# Fitting a minibinder to a GSKIP domain

A surface that mixes oily and charged side chains poses a chemical problem: a binder must shield the hydrocarbon from water without stranding polar groups away from their partners. This site on a GSKIP domain-containing protein from Hexacorallia is such a surface, with leucines and aromatic rings lying among acids, lysines and glutamines.

The target sequence is: MEEQEIDFRDEAQGVIKDIAFSVSQISVSEKLPSSRESVFLNIETKENICFCVQLCIQGFRVVSNTFDFCSFDEKDSITQNTPFYETIYALLDTISPGYSQMFGNELSRKLSELQQKTSSH

The starting binder, 82 residues long, is: SKRYKSKKEREEAMEEIKRRMREIKRRAQEKQAKGEKLSEKELQEIIEQLAALVQEAAMSGGSFEEAMEEAMKVFEEILKGQ

Predicted structure:
Amino acid sequence: MEEQEIDFRDEAQGVIKDIAFSVSQISVSEKLPSSRESVFLNIETKENICFCVQLCIQGFRVVSNTFDFCSFDEKDSITQNTPFYETIYALLDTISPGYSQMFGNELSRKLSELQQKTSSH
Amino acid sequence: SKRYKSKKEREEAMEEIKRRMREIKRRAQEKQAKGEKLSEKELQEIIEQLAALVQEAAMSGGSFEEAMEEAMKVFEEILKGQ
Repeated sequence: MEEQEIDFRDEAQGVIKDIAFSVSQISVSEKLPSSRESVFLNIETKENICFCVQLCIQGFRVVSNTFDFCSFDEKDSITQNTPFYETIYALLDTISPGYSQMFGNELSRKLSELQQKTSSH
Repeated sequence: SKRYKSKKEREEAMEEIKRRMREIKRRAQEKQAKGEKLSEKELQEIIEQLAALVQEAAMSGGSFEEAMEEAMKVFEEILKGQ
């Protein structure tokens, strides 16, 4: 059962599918270590803000402002103090102001497309 | 509380969201069953309500993909009544 053995590589693919439409770029980092317990996501917002996010059992956290980079040494106290979020949306809403509103607008647009496609054209 | 949500927690959030989407469908189809068509404004309000529910599911740790699929299914069923 998936709850007893979470493979975060699989969870990362679900996250990508969920938010790809609302960001400029998202992919699993191939340069940082991936395992069932932890993966890293490179994300670029539509405002062209880039960061790297760790996904693990504690949730999501920003590990740097650079793709494919995770810095957890004593010289970079900002990275050591970065909180974990329960969802990618909580993380994005914090670091990309207005993300929740933009996300909702895109959802409404996608549903409106069904109206145009289904009803007349 | 800052932990990746369990499958049970995600399922609970989804159950309530789906119930609310089905209520939107029921009300719309009840009007259509009386021979009335939903206006453009009413359809836009339904879109906004469904979008808000999908967003609520995502923010609560539910499955965005599942919520979006249900919302699209509900809206397609309402459109068939037009």

All structures and outcomes here are computed predictions, with no experiment behind them. Each step alters the parent sequence, meaning the best design so far. Residues belong to the binder unless labelled as the target's.

## The N-terminal loop

Step 1 makes K2→M and K7→F, and predicted affinity probably stays level with that of the parent sequence. M2 lies against target Y85 and E86, where lysine only grazed the glutamate, while position 7 has no lasting contact in either form. The added packing brings no evident benefit, and neither substitution is kept.

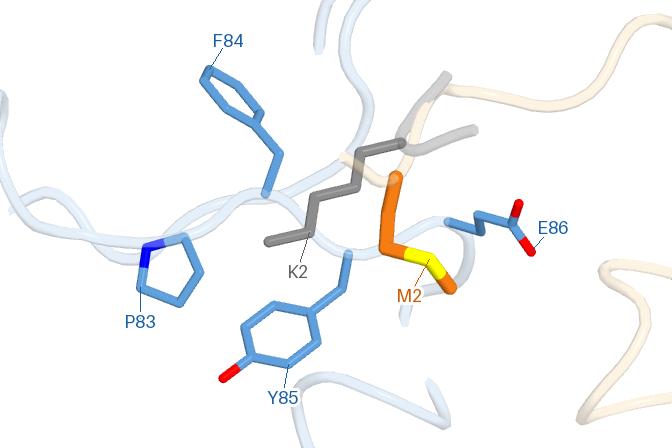
K2→M beside target Y85 and E86, with the old side chain gray, the new one orange and target residues blue. Here and below, any dashes link polar atoms that lie close in one sampled model; the discussion ignores those that don't recur across predictions.

In step 2, the K5→H variant is predicted to gain affinity. Lysine's salt bridge to target E86 gives way to a hydrogen bond and packing against the same residue. Exposed salt bridges often contribute little, so replacing a long, flexible lysine may be a good trade. H5 joins the parent sequence.

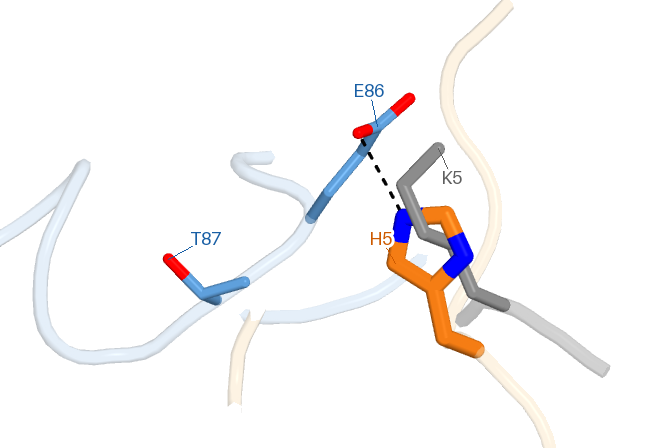
K5→H beside target E86 and T87.

## The faces of helices 2 and 3

If the binder acquires I47→Y and A58→K in step 3, the complex is expected to be less stable. In the parent sequence, I47 rests on target S108 and L111, and A58 on target Y89 and F103. The variant cannot be placed reliably, so crowding by the larger side chains is only a guess. Both are dropped.

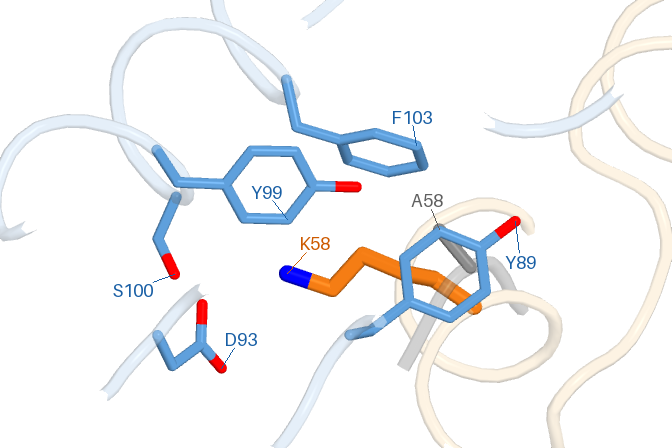
A58→K with target Y89, D93 and F103.

With I47→K and M68→I in step 4, predicted affinity is neither gained nor lost. K47 still leans on target L111 and adds a hydrogen bond to target Q115, suggesting that lysine's hydrocarbon stem can stand in for isoleucine. I68 retains target L107 but loses target K110. The parent sequence stands.

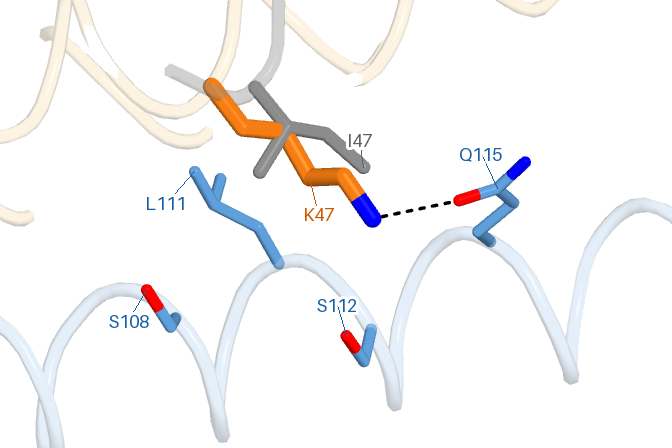
I47→K with target S108, L111 and Q115.

Step 5 pairs L43→N with F75→V, and the modelled hold on the target is looser. L43 and F75 both met target Q115, and the ring also covered target L111. Their replacements only skim that helix. Lost hydrophobic coverage is the likely cost, though the two effects cannot be separated, and neither substitution is kept.

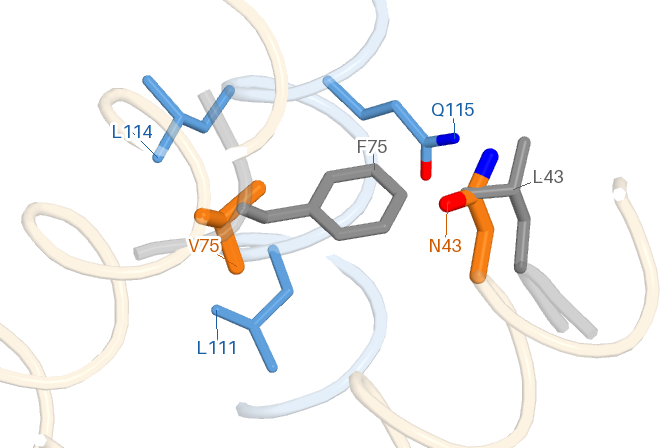
F75→V and L43→N with target L111, L114 and Q115.

Given F64→I and E65→L in step 6, the variant is expected to surpass the parent sequence in binding. Position 64 keeps target F103 and trades target F21 for target Y89. L65 takes up target F21, where glutamate had no stable partner. Aliphatic side chains may fit this aromatic patch better, and removing an acid near target D18 may also help. Both are carried forward.

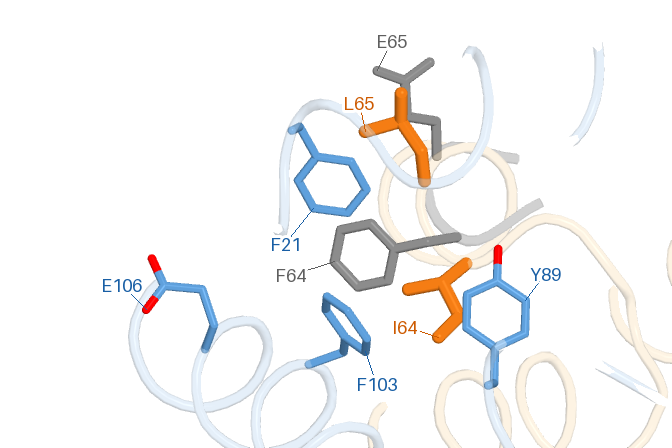
F64→I and E65→L with target F21, Y89 and F103.

Step 7 makes A51→V and S60→K, and computed affinity probably rises far above that of the parent sequence. Alanine reached only target G104, whereas valine spans target G104, L107 and S108. Nearby, Q55 gains hydrogen bonds to target Y89 and the backbone of target S100. Position 60 merely brushes target T87 either way, so valine filling a hollow is the likelier explanation, although it is not tested alone. Both enter the parent sequence.

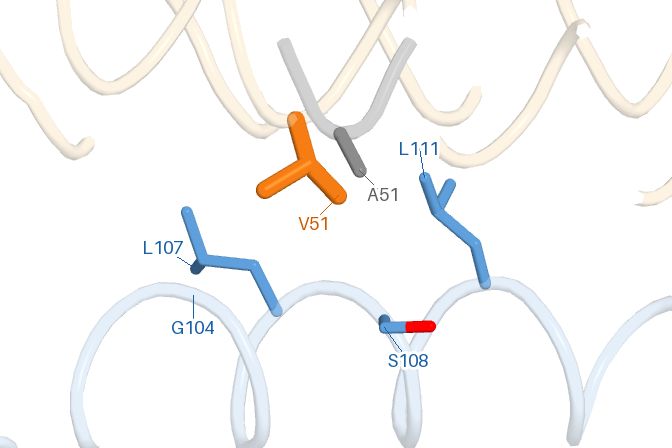
A51→V with target G104, L107 and S108.

## The aromatic patch and its surroundings

In step 8, the variant with K2→H and I64→Y is predicted to lose a great deal of affinity. H2 hardly reaches the target. Y64 keeps target F103 but leaves target D18 and F21 for target Y89, from which Q55 disengages. The larger ring may be displacing the glutamine. The pair is dropped.

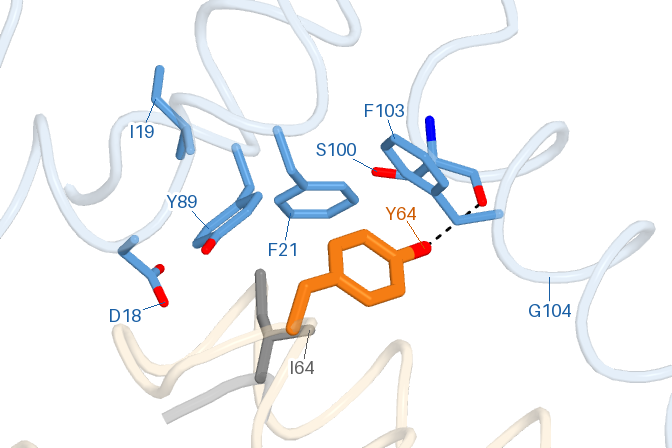
I64→Y with target D18, F21, Y89 and F103.

With H5→A and L50→H in step 9, the modelled complex is as stable as before, and the parent sequence stands. A5 gives up the hydrogen bond to target E86, and H50 retains little contact with target L111. Both interactions seem dispensable here, so step 2 may owe more to losing lysine than to gaining histidine.

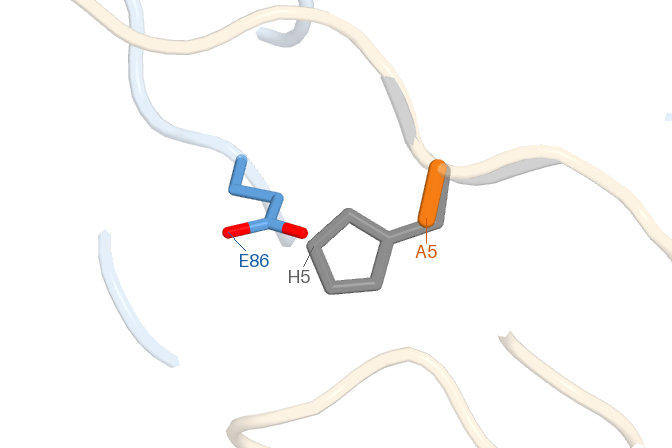
H5→A beside target E86.

As a result of G62→K and I64→R in step 10, much predicted affinity is lost. K62 only grazes target Y89. R64 keeps target F103 but loses target D18 and F21, and Q55 again parts from target Y89. A long, charged side chain probably suits this aromatic patch poorly, though losing a flexible loop glycine could also matter. Neither is kept.

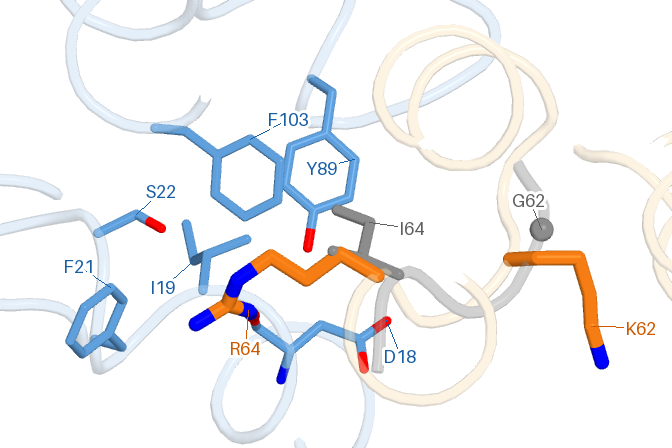
I64→R and G62→K with target D18, F21, Y89 and F103.

Step 11 makes M59→K and M68→L, and the computed hold is neither firmer nor looser. K59 preserves the backbone hydrogen bond to target T87 and the packing against target Y89, while L68 still meets target L107 and K110. Methionine appears replaceable at both positions, but the parent sequence stands.

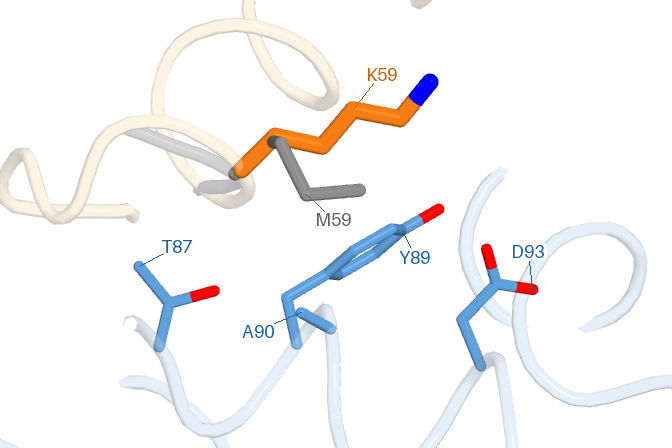
M59→K with target T87, Y89, A90 and D93.

Given K7→R and K60→R in step 12, the variant is expected to equal the parent sequence in binding. R7 skims target E11, and R60 skims target T87 as lysine did. These swaps conserve charge at the margins of the interface, which probably explains their neutrality. Neither is adopted.

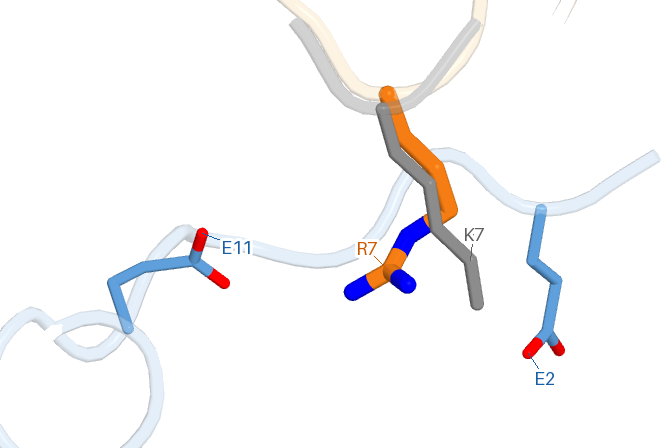
K7→R with target E2 and E11.

Step 13 combines M59→R and M72→E, and predicted affinity probably sinks below that of the parent sequence. R59 loses its links to target T87 and A90. E72 forms a salt bridge with target K110 but lets go of target L114. The ion pair may not repay the cost of placing a carboxylate beside leucines, though arginine could share the blame. Both are dropped.

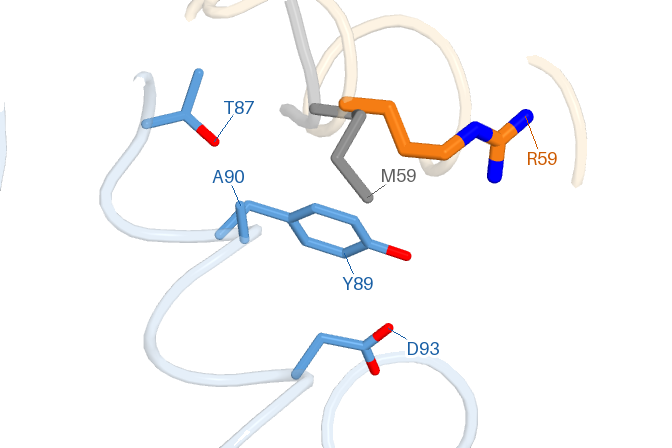
M59→R with target T87, Y89, A90 and D93.

## The loops and the helical contacts

In step 14, the variant with R3→Y and A58→V is predicted to lose affinity heavily. Y3 settles against target Q58. V58 meets target Y89 as alanine did, but Q55 stops packing on that ring and M59 loses its backbone hydrogen bond to target T87. Valine's branches may wedge a tight junction open. Neither is kept.

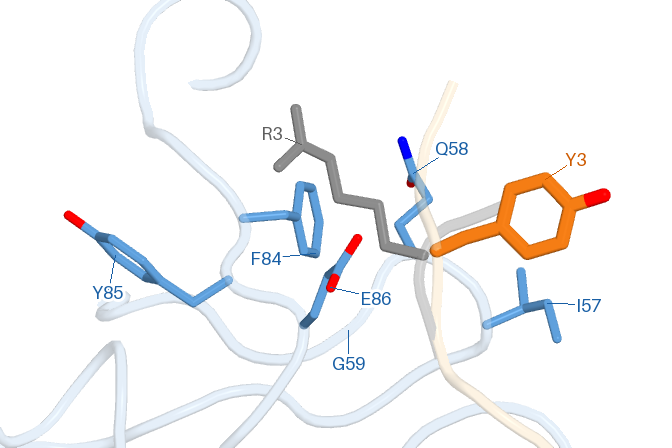
R3→Y with target I57, Q58 and E86.

If the binder instead acquires R3→Y and Q44→H in step 15, the complex is expected to be as stable as before. Y3 only brushes the target, and position 44 makes no lasting contact. Since tyrosine is tolerated here, A58→V becomes the probable cause of the previous loss. The parent sequence stands.

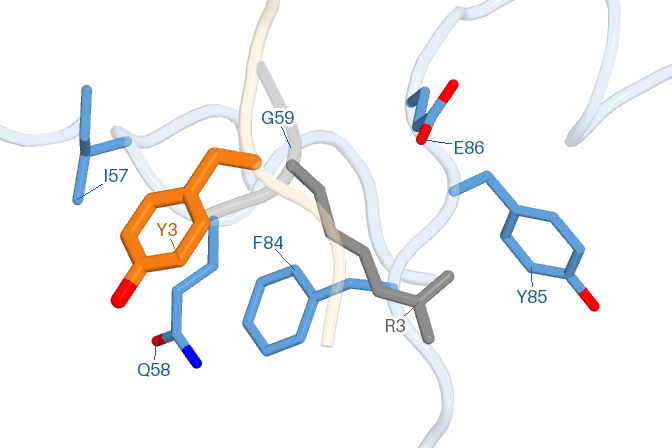
R3→Y with target I57, Q58, G59 and E86.

Through I64→L and L65→S in step 16, predicted affinity is lost. L64 touches the same target residues as isoleucine, but both positions lose their backbone hydrogen bonds to target D18, and S65 scarcely reaches it. Altered branching or the smaller, polar serine may unseat the start of helix 3. The pair is dropped.

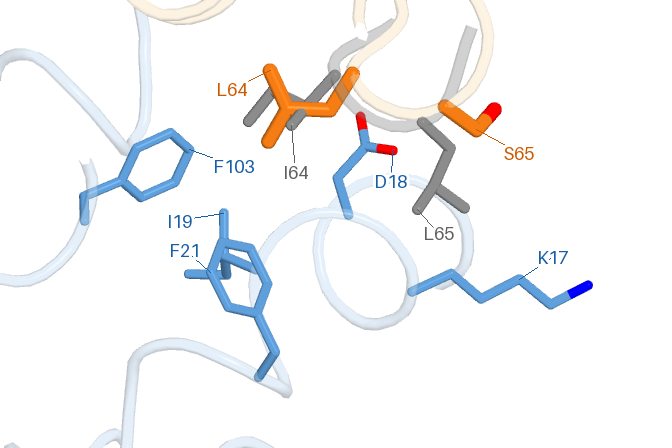
I64→L and L65→S with target D18, F21 and F103.

Step 17 makes R3→V alone, and the modelled hold is no firmer or looser than that of the parent sequence. Where arginine made only glancing contact, V3 forms a backbone-to-backbone hydrogen bond with target I57 and rests on target Q58 and E86. The contacts do not explain why this earns nothing, and valine is not adopted.

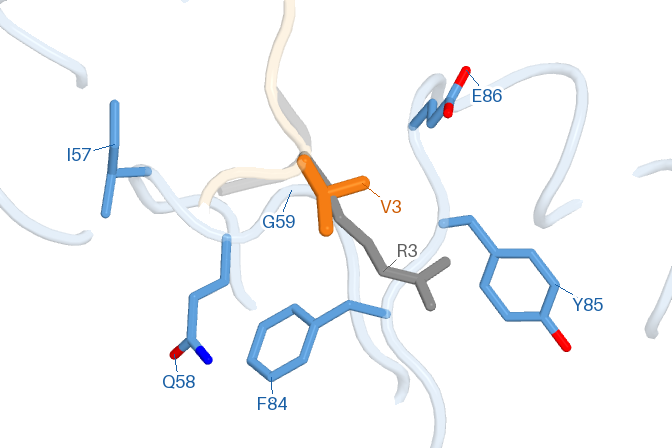
R3→V with target I57, Q58 and E86.

Given K2→F and I47→S in step 18, the variant is expected to fall far short of the parent sequence in binding. F2 finds target F84 and E86, while S47 keeps target L111 but loses target S108, and Q55 leaves target Y89. Since lysine was tolerated at 47, serine may simply offer too little hydrocarbon, although F2 could also shift the binder. Neither is kept.

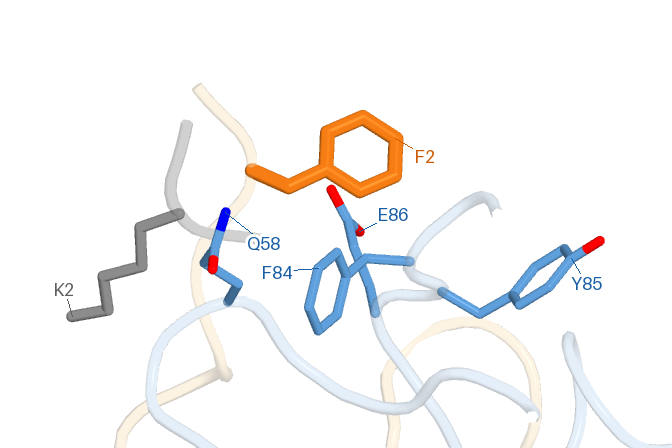
K2→F with target Q58, F84, Y85 and E86, the old binder laid onto the new pose.

Step 19 makes G61→N and I64→Y, and computed affinity probably falls below that of the parent sequence. N61, like glycine, only skims target T87. Y64 keeps the backbone hydrogen bond to target D18 and meets target F21, Y89 and F103, yet H5 loses target E86 and E40 loses target Q115. Accommodating the ring may tilt the binder, though the loop change is not ruled out. Both are dropped.

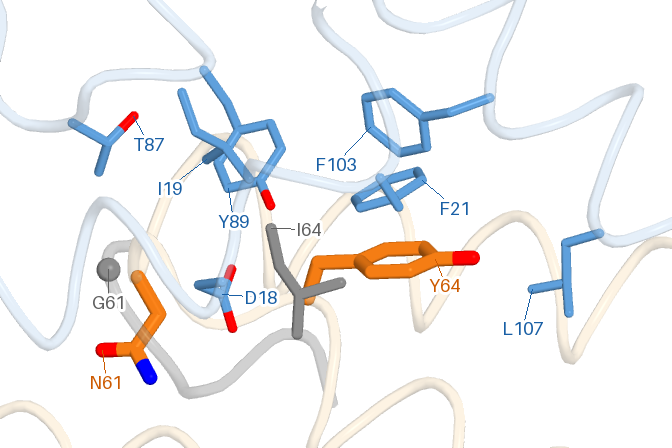
I64→Y and G61→N with target D18, F21, T87, Y89 and F103.

## The whole interface

The best design is the variant from step 7, carrying K5→H, A51→V, S60→K, F64→I and E65→L. Its interface is modelled with confidence, and it is predicted to bind far better than the starting binder.

Its sequence is: SKRYHSKKEREEAMEEIKRRMREIKRRAQEKQAKGEKLSEKELQEIIEQLVALVQEAAMKGGSILEAMEEAMKVFEEILKGQ

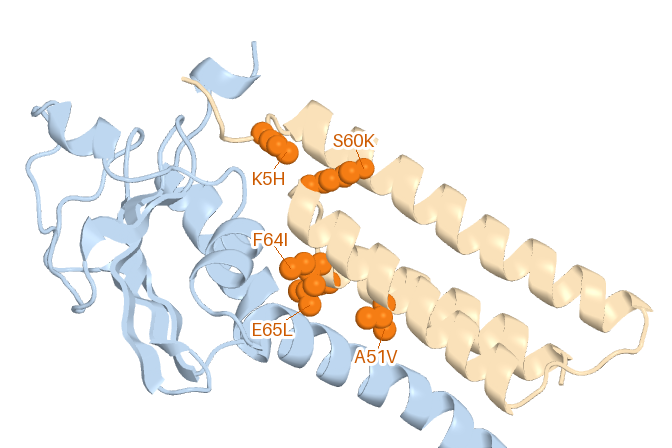
The final complex, with the target pale blue, the binder pale orange and side chains that differ from the start as orange spheres.

The predictions favor a hydrophobic face along target L107, L111 and L114, with valine at 51, a substantial hydrocarbon portion at 47, and large nonpolar side chains at 68, 72 and 75. Around target F21, Y89 and F103, they favor isoleucine at 64 beside leucine at 65, a small alanine at 58, and room for Q55 to form hydrogen bonds. Y4 nestles among target F8, L55, I57 and F60 and looks like an anchor, though it is never varied.

The predictions disfavor aromatic or charged residues at 64, added bulk at 58, small side chains at 47 or 75, and an acid at 72, with the caution that these lessons come from paired substitutions. Peripheral positions such as 3, 7 and 44 tolerate the changes tried, and extra contacts at the rim appear to matter less than a close fit at the centre.